Reading side-chain swaps in a minibinder for a Clostridiaceae metallo-endopeptidase

The target, an ImmA/IrrE family metallo-endopeptidase from Clostridiaceae, or possibly one domain of it: MFLNTELDELKNSKPEELANEVLKKVFKEEIPSFPIDPFVILDKLNVIYQFKDFKDLEGIYIVPENEDDIAIIGININRPITRQRFTAAHELCHHLKDRMESSICPIDGRQKSPIEKFADRFASELLMPTEYLEKEVKKYEIDGYVSFDDVLNISDVFGVSFESCVFNIAYKLNKISGNIDSKQLKKRISKYKPTKKKE

The starting design, an 89-residue helical minibinder: MDKEKRKKVLAKITRSLLRYLKIKLASEGIDPNDYKALKKLLEKIISDEEKDKDLRKILKKDINKYTDDDDEADKIIDQAIKVALRVLS

The site centered on the target's strand residues Ile48, Gln50, Lys52 and Ile72, with Ile70 in a neighboring loop. Acidic groups came from Asp43 in a helix and from the loop residues Glu65, Glu67, Asp68 and Asp69. The binder met this surface with helices 1 and 4 and part of helix 2. All structures and binding outcomes here were computed, with no affinity measurements behind them. Each design was compared with the parent sequence, meaning the best one up to that point. Swaps always refer to binder residues.

The complex with the binder bearing Lys75Gln/Val87Ala was predicted to be tighter than the starting one. Both positions lay in helix 4, and position 75 had no steady target contact in either form. Val87 had rested against the target's Gln50 and Ile72, while the smaller alanine kept only Ile72. The binder's Leu18, Lys22 and Tyr35 also gave up interactions with Gln50, so the contacts did not explain the gain. This design became the parent sequence.

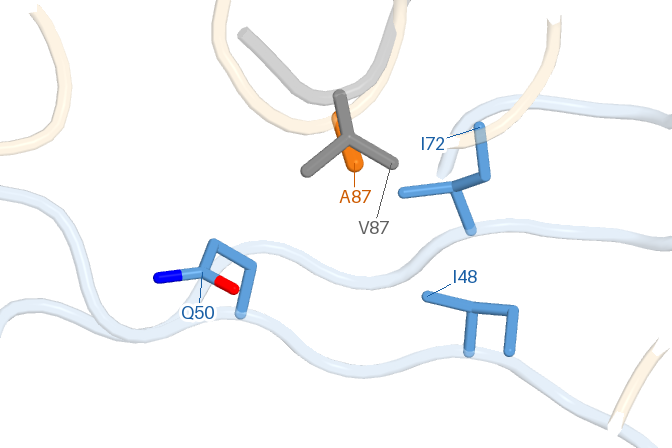
Val87Ala beside Ile48, Gln50 and Ile72, with the old side chain in gray, the new one in orange and target residues in blue. These views use one predicted model apiece and draw its polar contacts as dashes; the description keeps to bonds found in a majority of the models.

Following Lys3Phe/Leu18Gln, the binder was expected to bind much less tightly, and it could no longer be placed reliably on the target. In helix 1, Lys3 had formed salt bridges with the target's Glu67 and Asp68, whereas Leu18 had only grazed Ile48 and Gln50. Phenylalanine cannot pair with carboxylates, which may have mattered, although the glutamine could have contributed too.

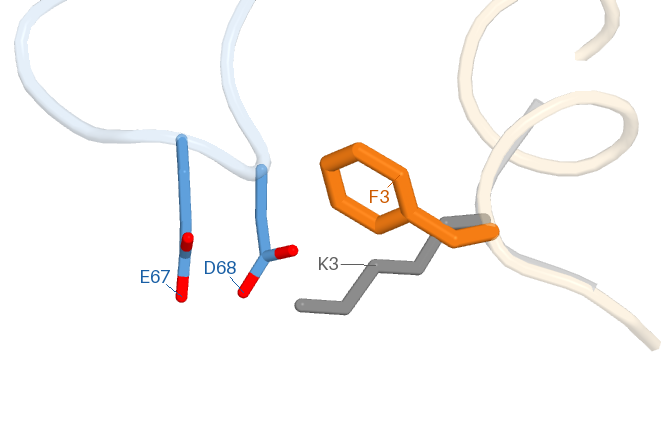
Lys3Phe near the target's Glu67 and Asp68, with the variant laid onto the parent's pose.

The Lys8Asp/Tyr35Glu change hurt predicted binding. Lys8 in helix 1 had lain against the target's Asn46, which aspartate hardly reached. In helix 2, Tyr35 had contacted the target's Lys52 and Asp53. Glutamate stayed against Lys52 and added a salt bridge to it, but left Asp53. Elsewhere, the binder's Leu18 gained contact with Gln50 and its Lys7 came off Ile70. The new charge pair apparently did not cover the losses.

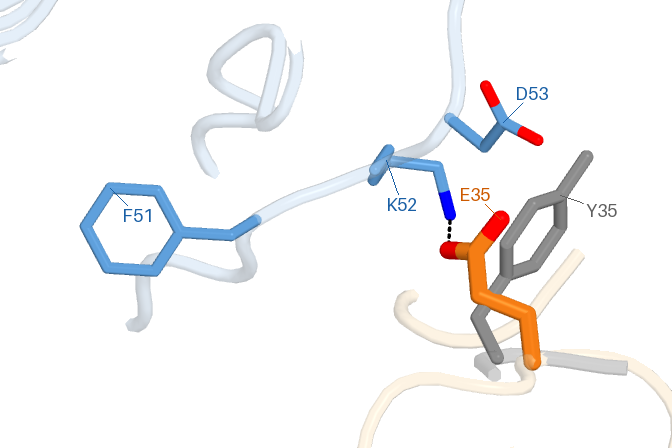
Tyr35Glu beside the target's Phe51, Lys52 and Asp53.

With Leu10Val/Asn33Ala, the modelled association deteriorated sharply. Leu10 in helix 1 had packed against the target's Ile70, and the loop residue Asn33 against Ile77. Both shorter replacements only brushed those partners. The binder's Lys3 also traded its Glu67 salt bridge for packing on Asp68, which Lys7 no longer lay against. Valine is hydrophobic like leucine, but it probably lacked the reach, and the alanine may have shared the blame.

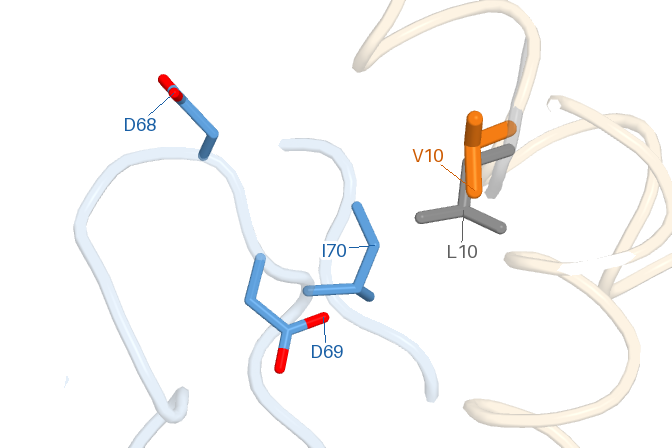
Leu10Val beside the target's Asp68, Asp69 and Ile70.

For Lys22Met/Gln79Leu, the prediction flagged a possible affinity loss. Lys22 in helix 1 had been at the fringe of the target's Gln50, and methionine found no steady partner. Gln79 in helix 4 had hydrogen-bonded to the backbone of the target's Asp68. Leucine has no side-chain donor and scarcely touched that residue, making the missing bond a plausible cause.

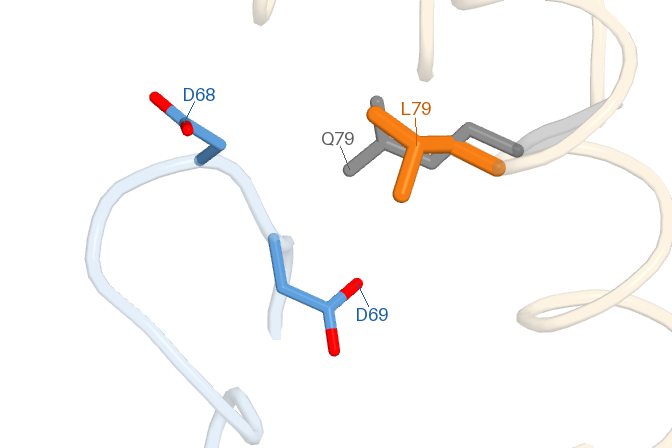
Gln79Leu beside the target's Asp68 and Asp69.

The complex carrying Leu10Pro/Ala11Glu was likely far looser, by prediction, and had no dependable structure. These helix 1 neighbors had sat against the target's Ile70 and Asn46, respectively. Proline lacks the backbone NH that a helix needs and may have distorted this stretch. Glutamate also put bulk and charge where a methyl group had fitted.

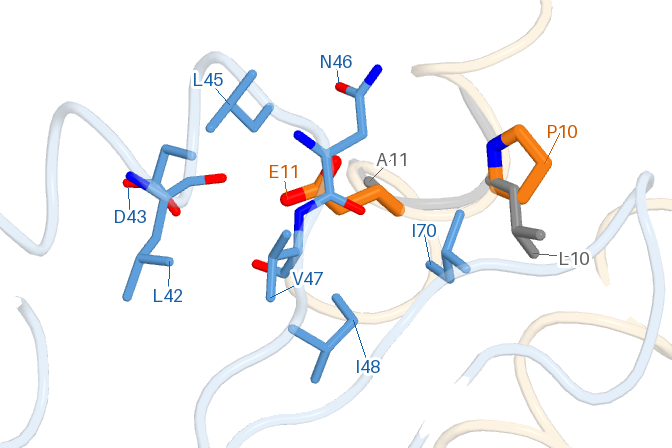
Leu10Pro/Ala11Glu laid onto the parent's pose, near target residues including Asp43, Asn46, Ile48 and Ile70.

After Arg86Trp/Ser89Val, the binder was predicted to hold the target much less tightly, with its position left uncertain. Arg86 in helix 4 had done double duty, packing against the target's Glu65 and Ile72 while forming salt bridges with Glu65 and Asp69. Tryptophan offers surface but no positive charge. The terminal Ser89 had bonded to the target's Lys52 through its backbone, which valine could in principle also do, so the arginine seemed the likelier loss.

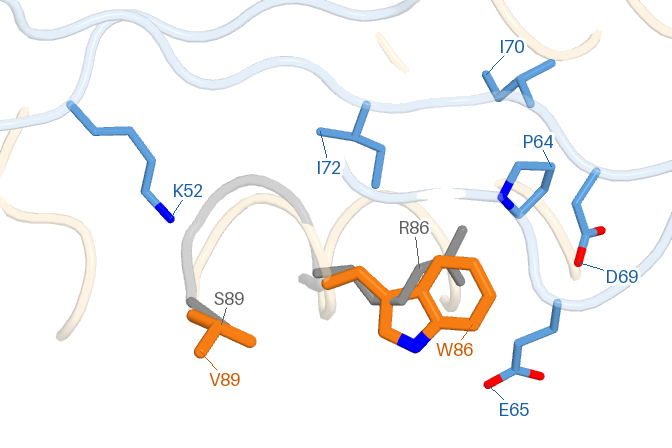
Arg86Trp/Ser89Val near target residues including Lys52, Glu65, Asp69 and Ile72.

The Lys3Glu/Asp74Glu change weakened computed binding. Position 74 in helix 4 had no steady target contact before or after. At position 3, the salt bridges to the target's Glu67 and Asp68 gave way to a negative charge close to Asp68. That repulsion probably outweighed a new hydrogen bond from the binder's Arg6 to the Asp68 backbone.

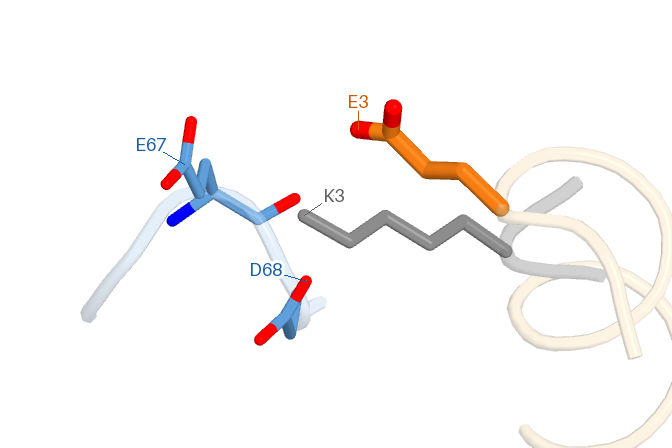
Lys3Glu beside the target's Glu67 and Asp68.

With Lys7Pro/Leu10Asp, the predicted association fell off steeply, and no trustworthy arrangement emerged. Lys7 had hydrogen-bonded to the backbone of the target's Glu67 and lain along Asp68 and Ile70, while Leu10 had also covered Ile70. Proline threatened helix 1, and aspartate would bring a negative charge to a hydrophobic spot beside an acidic loop. Either could have been enough.

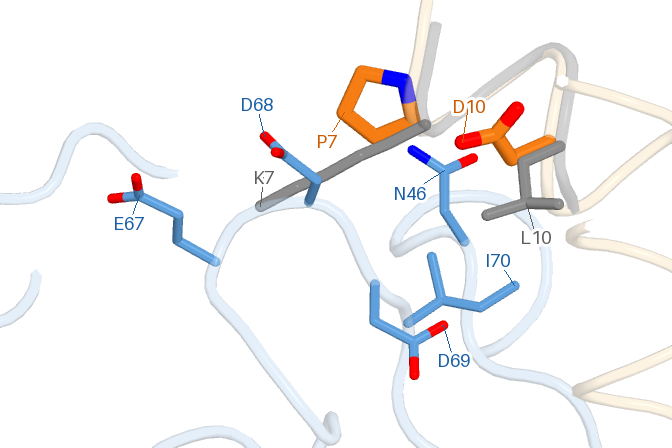
Lys7Pro/Leu10Asp laid onto the parent's pose, near the target's Asn46 and Glu67 through Ile70.

Leu38His/Ser89Arg came out as probably neutral for computed affinity. Leu38 in helix 2 had only skimmed the target's Gln50, and histidine made no lasting contact, though the binder's Leu18 settled against Gln50. Arg89 kept the backbone hydrogen bond to the target's Lys52, illustrating how a main-chain contact can survive a very different side chain. The parent sequence was retained.

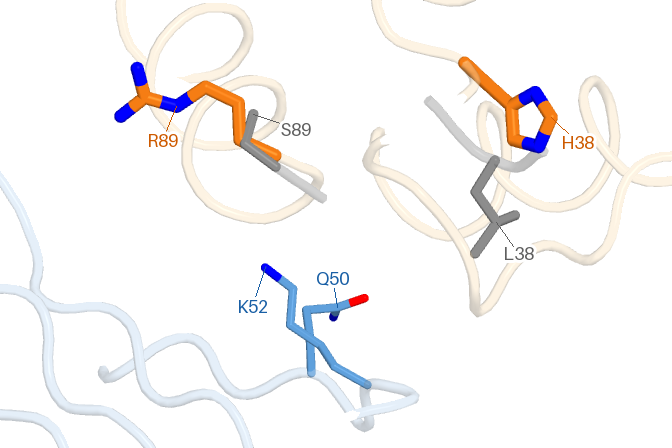
Leu38His/Ser89Arg beside the target's Gln50 and Lys52.

The complex with the binder bearing Lys8Leu/Arg86Thr was modelled as much looser, with no convincing binding geometry. Lys8 had merely rested on the target's Asn46. Short, uncharged threonine could hardly replace the salt bridges from Arg86 to Glu65 and Asp69, or its reach across Ile72. The result echoed the tryptophan design and again suggested that the arginine mattered.

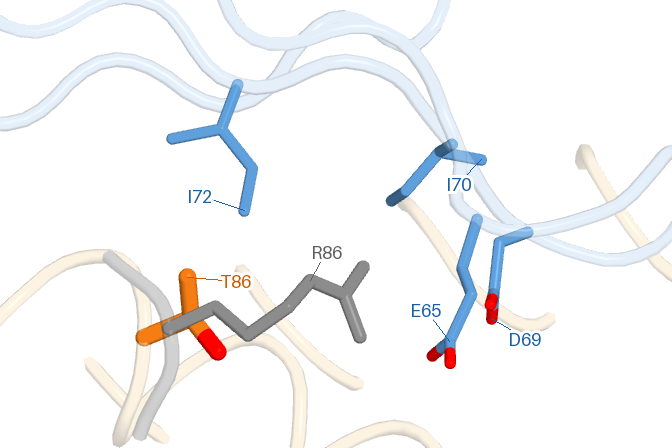
Arg86Thr near the target's Glu65, Asp69, Ile70 and Ile72.

Following Lys8Arg/Lys22Arg, the binder was expected to bind about as tightly as the parent sequence. Arg8 lay against the target's Asn46 as lysine had, and position 22 remained at the edge of Gln50. Charges and contacts were preserved, and the parent sequence stayed in place.

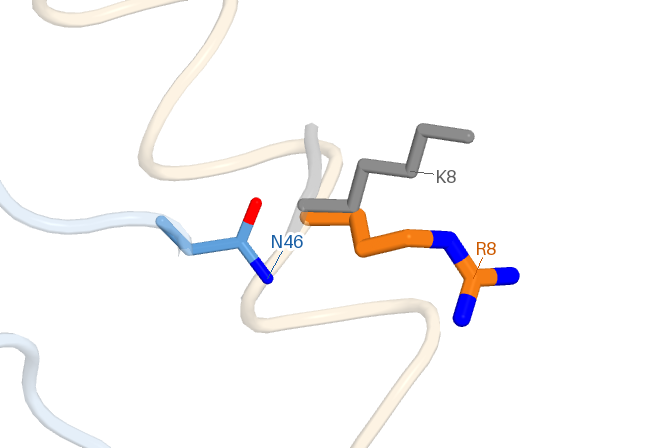
Lys8Arg beside the target's Asn46.

The Arg86Val/Ala87Asn change badly hurt predicted binding and left the docking unresolved. Valine removed the charge that had paired with the target's Glu65 and Asp69, and asparagine put a polar amide where alanine had touched Ile72. Every replacement of Arg86 had now fared very poorly, although each had come with another swap.

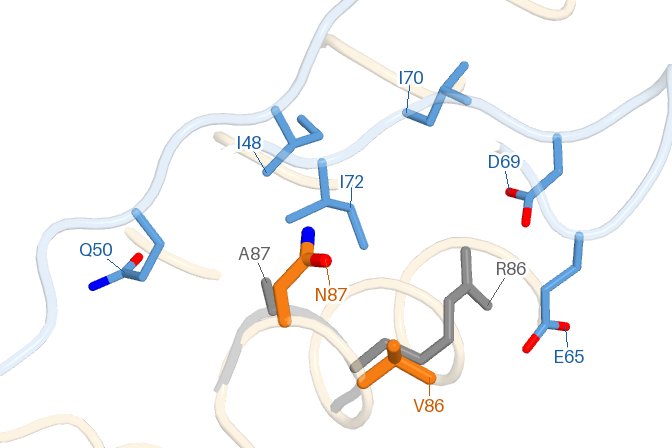
Arg86Val/Ala87Asn laid onto the parent's pose, near target residues including Gln50, Glu65, Asp69 and Ile72.

With Lys8Glu/Tyr35Asp, the modelled association seemed to improve. Glu8 largely withdrew from the target's Asn46. Asp35 exchanged tyrosine's packing on Lys52 and Asp53 for a salt bridge to Lys52 and a hydrogen bond to Gln50. The binder's Lys22 also regained its bond to Gln50, while Arg15 lost its packing on Asp43. Lys8Asp/Tyr35Glu had introduced the same charges and fared worse, so side-chain length and placement probably counted for more than charge alone. This design became the parent sequence.

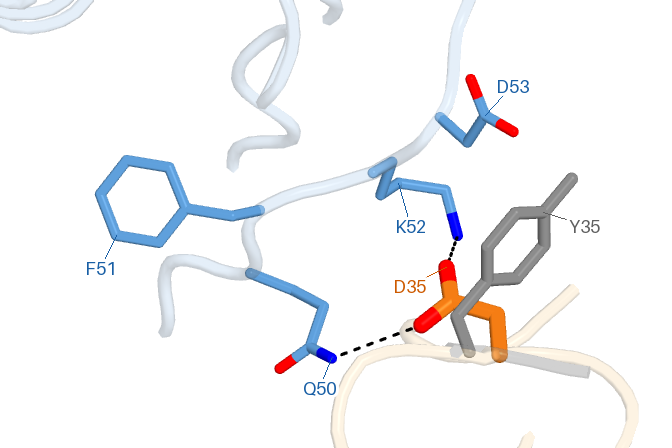
Tyr35Asp beside the target's Gln50, Phe51, Lys52 and Asp53.

For Lys3Arg/Leu38Gln, the prediction flagged a possible affinity gain. Arg3 preserved the packing on the target's Glu67 and the salt bridges to Glu67 and Asp68. Gln38 hydrogen-bonded to Gln50, which leucine had barely reached, while the binder's Lys22 and Asp35 released it. Asp35 now packed against Lys52 and bonded to the Asp53 backbone, and Arg15 returned to packing on Asp43. The reorganized polar network may explain the gain, though neither swap was tried alone. Both were kept.

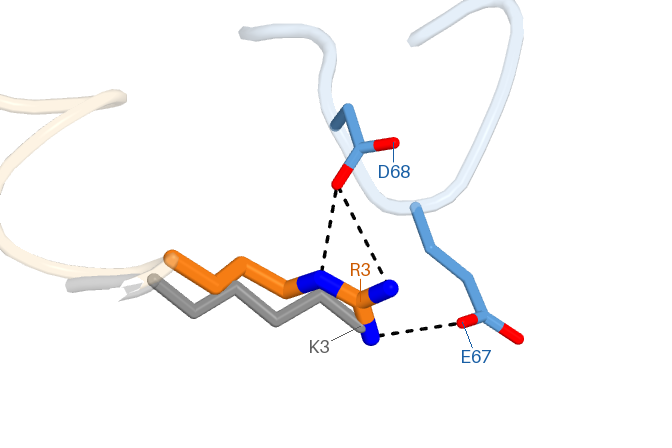
Lys3Arg beside the target's Glu67 and Asp68.

That design was the best overall. It carried Lys3Arg/Lys8Glu/Tyr35Asp/Leu38Gln/Lys75Gln/Val87Ala, had a confidently modelled interface, and was predicted to bind far better than the start.

Its sequence: MDREKRKEVLAKITRSLLRYLKIKLASEGIDPNDDKAQKKLLEKIISDEEKDKDLRKILKKDINKYTDDDDEADQIIDQAIKVALRALS

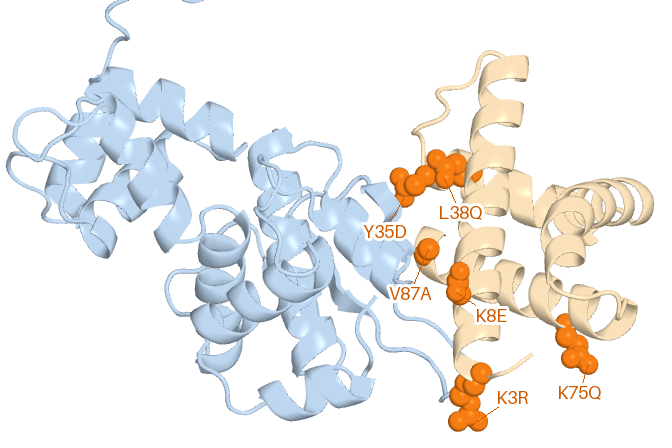
The whole final complex, with the target in pale blue, the binder in pale orange and side chains that differ from the start as orange spheres.

Taken together, the predictions favored positive side chains facing the target's acidic loop: Arg86 for Glu65 and Asp69, and arginine or lysine at position 3 for Glu67 and Asp68. The binder's Lys7 and Gln79 donated hydrogen bonds to that loop's backbone, and Arg15 paired with Asp43. Close packing on the target's isoleucines came from Leu10 and Val83 on Ile70, Val83 and a small Ala87 on Ile72, and Thr14 on Ile48. Toward the target's Lys52 and Gln50, the favored design offered a short acid at position 35 and an amide at 38, while binder residues 87 to 89 bonded to Lys52 through their backbone.

The predictions disfavored designs that replaced Arg86, removed or reversed the charge at position 3, shortened Leu10, made position 79 nonpolar or put proline in helix 1. Because the swaps came in pairs, these preferences for individual positions remained inferences.